Mutating a nanobody against phosphoribosyl-ATP pyrophosphatase

The target is phosphoribosyl-ATP pyrophosphatase from Cutibacterium acnes, an enzyme of histidine biosynthesis.

Target sequence: MSKTFEELFAELAIKSQTRPAGSGTVEELDRGVHAIGKKIVEEASEVWMAAEHEGNERLAEEICQEIYHLQVMMIKQGLSLDDVYKHL

Starting nanobody: QVQLVESGGGPVEAGGSLRLSCAASGRTSDILAIAWFRQAPGKEREFLSVLFWSSGSTSIADSVKGRFTMSRDPAKITVYLQMNGLKPEDTAVYYCAAFTRGLLFIPRFTLDDLDWGQGTQVTVSS

The site spans the target's N-terminus, a helical stretch from Glu6 to Thr18, and the segment from Gln77 to Asp83. Numbering is sequential along each chain, with no antibody scheme. All structures and effects on binding are computed by a model, and none is measured. Every mutation is in the nanobody, and each mutant is compared with the parent sequence, the best design up to that point.

1. Ser55 in CDR2 rests against target Lys3 and hydrogen-bonds to target Glu7 through both backbone and side chain. What does S55D do? Prediction: binding is greatly reduced. Asp55 touches only target Met1, and the backbone bonds from neighboring Trp53 and Ser54 to that glutamate also disappear. An acid is probably repelled where the loop must offer hydrogen-bond donors.

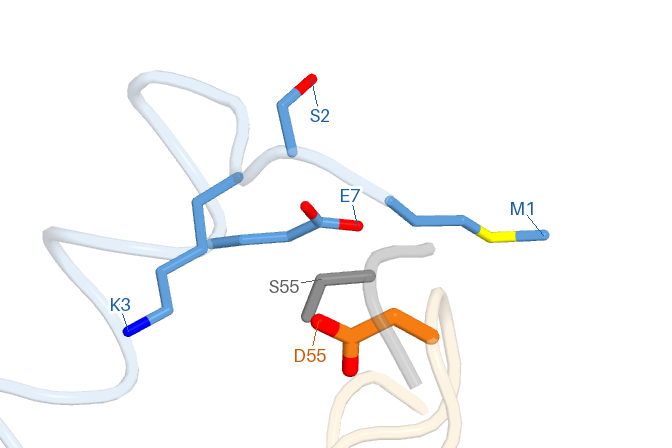
S55D near target Met1, Ser2, Lys3 and Glu7, with the old side chain gray, the new one orange and target residues blue. Dashes in these pictures mark polar contacts in a single prediction; the discussion ignores those that don't recur across predictions.

2. Phe105 in CDR3 lies against target Asp82. How does F105K fare? Prediction: binding is improved, and this mutant becomes the parent sequence. Lys105 touches the same residue. No salt bridge appears here, but a positive charge plausibly suits an acidic neighbor better than an aromatic ring does.

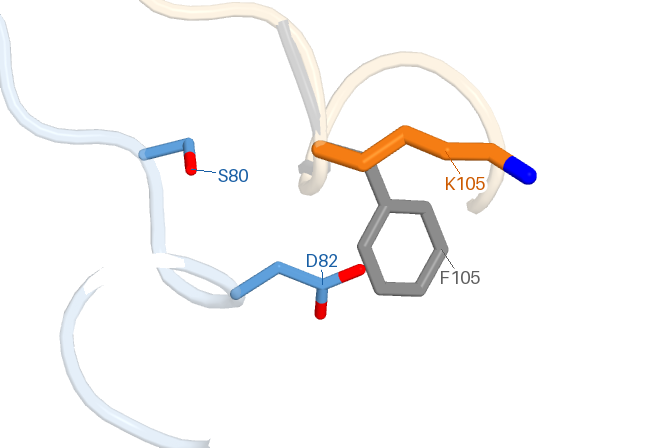
F105K beside target Ser80 and Asp82.

3. Ser54 in CDR2 makes a backbone hydrogen bond to target Glu7. What follows from S54R? Prediction: binding is essentially unchanged, and the parent sequence stays. Arg54 keeps that bond, touches target Met1 and Thr4, and bonds to the target's Ser2 backbone. The nanobody's Ser55 loses its side-chain bond, so gains and losses may cancel.

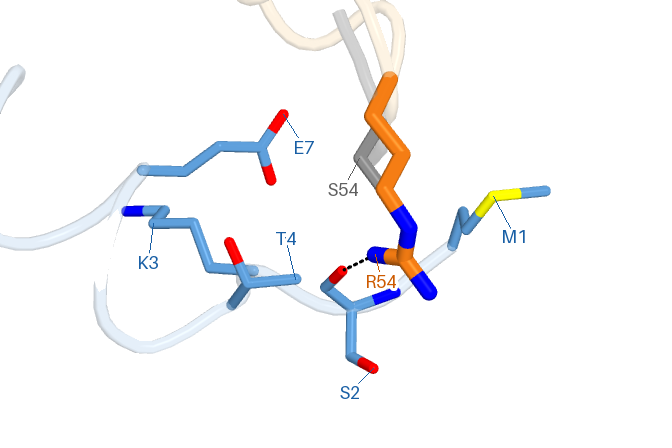
S54R with target Met1 to Thr4 and Glu7.

4. Phe99 in CDR3 covers target Ala10, Ala13 and Ile14. What happens when F99W joins S54Y, at the serine bonded to target Glu7? Prediction: the mutant is far less likely to bind. Trp99 trades both alanines for target Gln17 and Thr18, while Tyr54 bonds to target Glu11 instead of Glu7. Either larger ring could be displacing the nanobody.

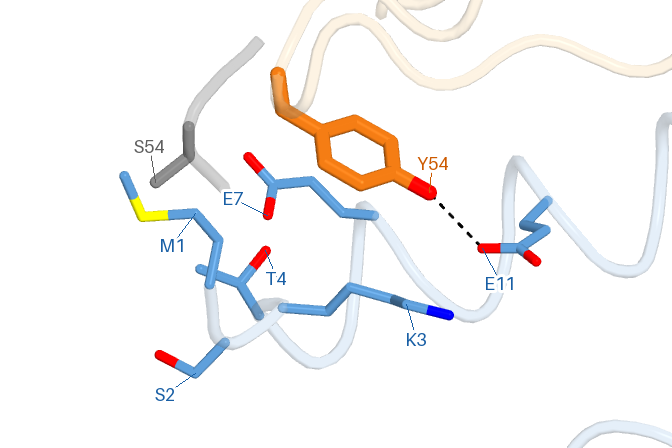
S54Y with target Met1 to Thr4, Glu7 and Glu11.

5. Phe109 in CDR3 contacts target Ala13, Ile14 and Gln17, and its backbone bonds to that glutamine. What is the effect of F109Y? Prediction: binding is sharply reduced. The model cannot place this mutant reliably, so contacts offer no explanation. Perhaps the largely nonpolar patch has no room or partner for a hydroxyl.

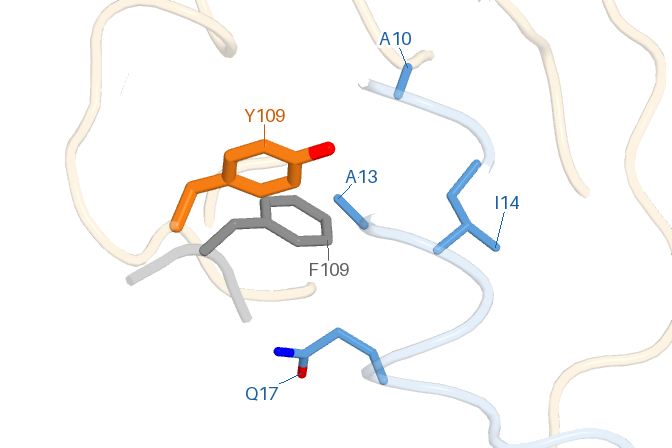
F109Y near target Ala10, Ala13, Ile14 and Gln17.

6. Ser55 touches target Ser2 and bonds to Glu7, while Leu111 in CDR3 meets target Gln17 and Thr18. How do S55N and L111M perform together? Prediction: binding is greatly reduced. Asn55 loses both hydrogen bonds, and Met111 keeps only the glutamine contact. The resemblance to S55D suggests that serine's size matters as well as its neutrality, though L111M may contribute.

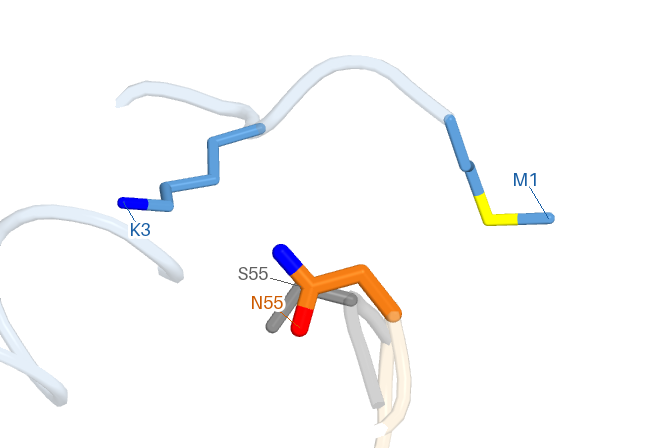
S55N near target Met1 and Lys3, with the old nanobody laid onto the new pose.

7. Leu32 in CDR1 leans on target Glu6. What does L32Y bring? Prediction: the mutant is much less likely to bind. Tyr32 lies against target Glu7 and Ala10 instead, and the nanobody's Ser55 loses both bonds to Glu7. The ring appears to crowd the glutamate that CDR2 holds.

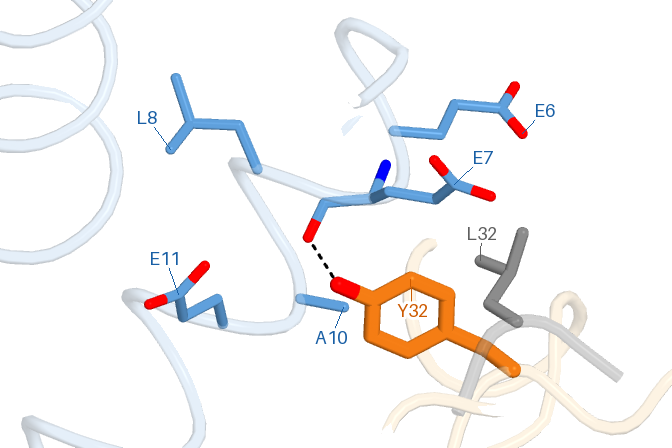
L32Y with target Glu6, Glu7, Leu8, Ala10 and Glu11.

8. Thr110 in CDR3 touches target Gln17. What if T110A is paired with L32W, at the leucine against target Glu6? Prediction: binding drops steeply. Trp32 keeps its contact and adds target Ala10, while Ala110 only grazes the glutamine. Two CDR2 backbone bonds to target Glu7 vanish. Bulk at position 32 again looks disruptive, although T110A is never tested alone.

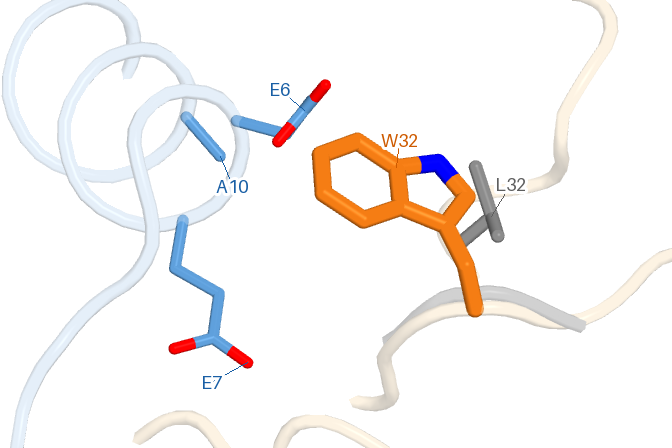
L32W near target Glu6, Glu7 and Ala10, with the old nanobody laid onto the new pose.

9. Arg108 in CDR3 bonds to the backbones of target Gln77 and Gly78, and Leu111 rests on target Gln17 and Thr18. Where do R108H and L111Q lead? Prediction: binding is strongly reduced. His108 holds the glycine but loses Gln77, probably for lack of reach. Gln111 exchanges its packing for a bond to the target's Gln17 backbone. Either loss could matter.

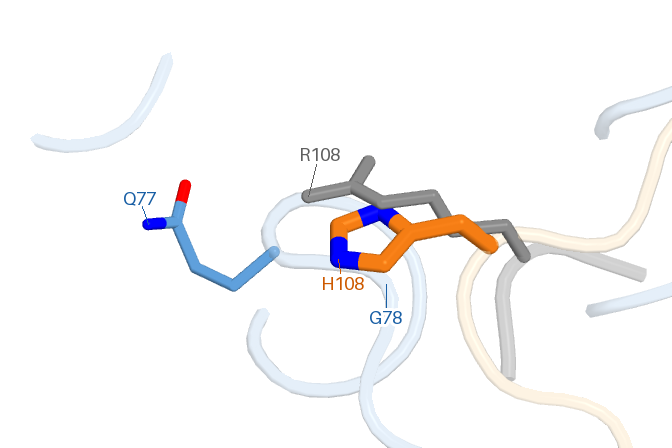
R108H beside target Gln77 and Gly78.

10. Phe109 spans target Ala13, Ile14 and Gln17. How does F109L compare? Prediction: the mutant is less likely to bind. Leu109 scarcely reaches the alanine and glutamine and loses the isoleucine. Together with F109Y, this suggests a patch that needs a full ring without a polar tip.

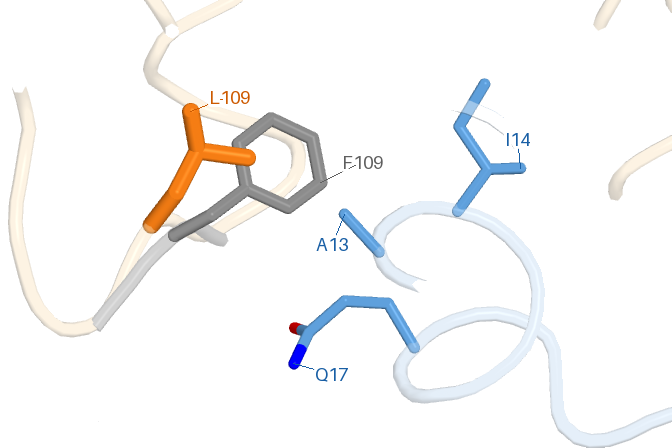
F109L with target Ala13, Ile14 and Gln17.

11. Arg108 holds target Gln77 and Gly78, and Leu111 touches target Gln17 and Thr18. What about R108K with L111F? Prediction: binding is reduced. Lys108 still touches the glycine but makes neither hydrogen bond, so charge alone seems not to replace arginine. Phe111 adds target Ile14 as the nanobody's Phe109 loses it, hinting at competition between the rings.

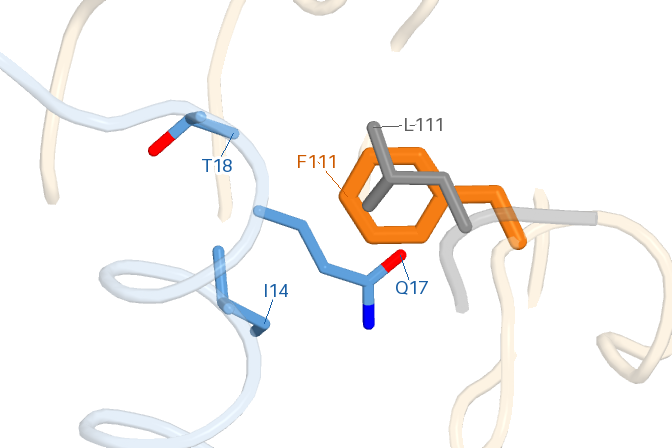
L111F with target Ile14, Gln17 and Thr18.

12. In CDR2, Val50 just brushes target Ile14, and Phe52 lies on target Glu7, Ala10 and Glu11. What comes of V50L with F52L? Prediction: binding is improved, and both mutations enter the parent sequence. Leu50 reaches target Glu11, and Leu52 contacts target Lys3, Glu7 and Glu11. The nanobody's Leu104 also gains a backbone bond to target Asp82. Redistributing bulk may seat the nanobody better, but neither mutation can be credited separately.

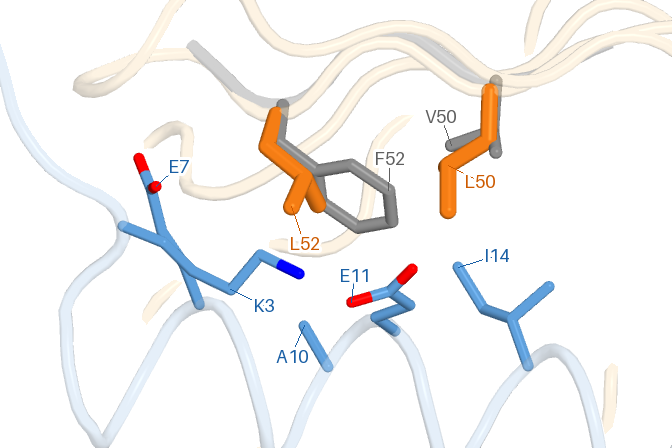
V50L and F52L with target Lys3, Glu7, Ala10, Glu11 and Ile14.

13. In CDR3, Gly102 has no lasting target contact, while Leu104 touches target Glu6 and Leu81 and pairs with the backbones of Leu81 and Asp82. How do G102S and L104N fare? Prediction: the mutant is more likely to bind and becomes the parent sequence. Asn104 keeps the backbone pairing and adds bonds to target Glu6 and Ser80, though the nanobody's Lys105 loses its contact. An amide plausibly suits this polar spot. Ser102 makes no steady contact but could influence the loop's shape.

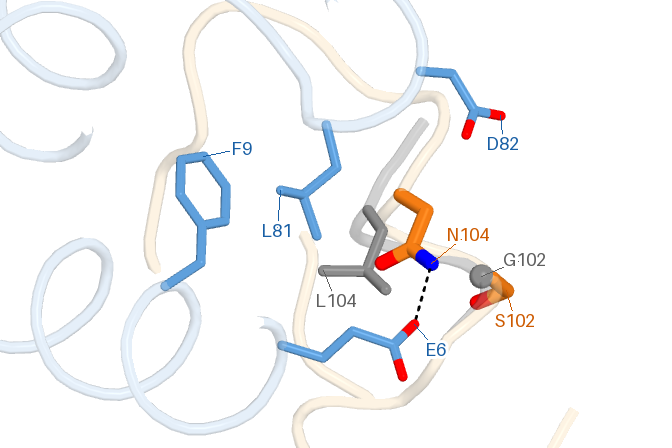
G102S and L104N near target Glu6, Phe9, Leu81 and Asp82.

14. Leu50 touches target Glu11, and the Ser54 backbone bonds to target Glu7. What do L50F and S54T change? Prediction: binding is reduced, even though Thr54 adds a bond to Glu7 and Phe50 extends to target Ile14 and Lys15. The nanobody's Phe109 loses that isoleucine, so the new ring may be displacing a more useful contact.

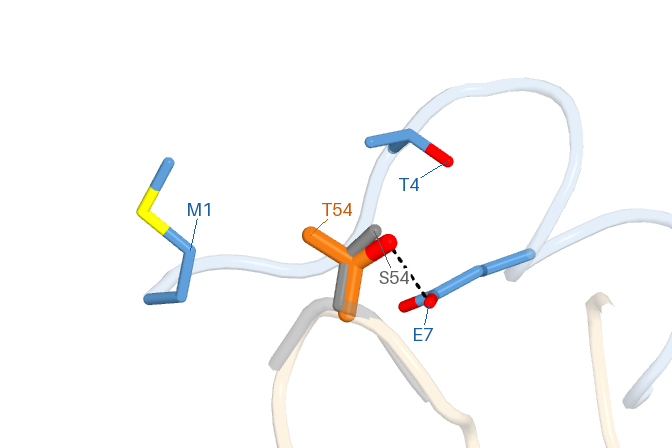
S54T with target Met1, Thr4 and Glu7.

15. Phe99 covers target Ala10, Ala13 and Ile14, and Arg108 bonds to target Gln77 and Gly78. What results from F99I with R108D? Prediction: the mutant is far less likely to bind. Ile99 retains only the isoleucine contact, and Asp108 only the backbone bond to the glycine. Lost nonpolar coverage and a missing side-chain donor are both plausible causes.

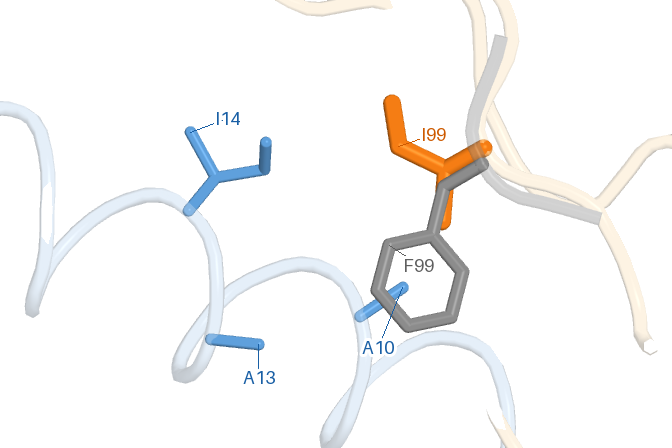
F99I with target Ala10, Ala13 and Ile14.

16. Arg101 in CDR3 forms a salt bridge with target Glu6, and Leu50 touches target Glu11. What does R101G do alongside L50F? Prediction: binding is greatly reduced. Phe50 again takes over target Ile14, Gly101 makes no lasting contact, and the nanobody's Asn104 loses its bond to Glu6. The drop exceeds that of the other L50F mutant, suggesting that the arginine matters.

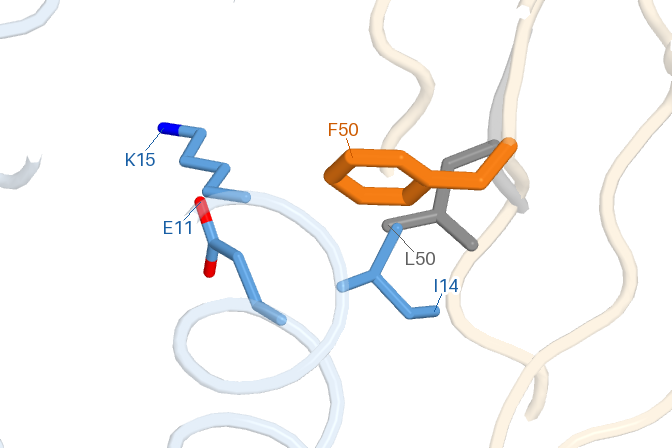
L50F with target Glu11, Ile14 and Lys15.

The best design is mutant 13, carrying V50L, F52L, G102S, L104N and F105K. Its modelled interface is confident, and its predicted binding is greatly improved over the start.

Final sequence: QVQLVESGGGPVEAGGSLRLSCAASGRTSDILAIAWFRQAPGKEREFLSLLLWSSGSTSIADSVKGRFTMSRDPAKITVYLQMNGLKPEDTAVYYCAAFTRSLNKIPRFTLDDLDWGQGTQVTVSS

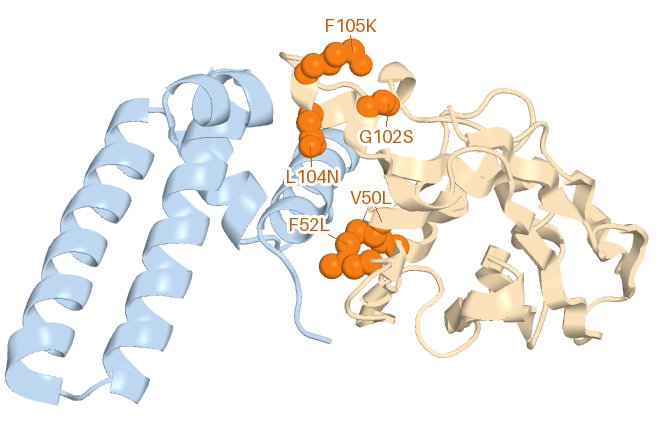
The final complex, with the target pale blue, the nanobody pale orange and side chains that differ from the start as orange spheres.

The predictions favor hydrogen-bond donors around the target's acids. The backbone of nanobody residues 53 to 55 and the small Ser55 side chain hold target Glu7, while Arg101 and Asn104 hold target Glu6. Along the target's Gln77 to Asp82 segment, they favor backbone pairing from positions 104 and 108, arginine's long reach at 108, and lysine over phenylalanine at 105.

Over target Ala10, Ala13 and Ile14, the model prefers phenylalanines at nanobody positions 99 and 109, flanked by leucines at 32, 50, 52 and 111. It disfavors an acid at 55, large rings at 32, and tyrosine or leucine at 109. With less certainty, since these mutations come in pairs, it also disfavors a ring at 50 and replacing either arginine. Extra contacts seem to bring little when they displace the ones holding Glu7 and Ile14 on the target.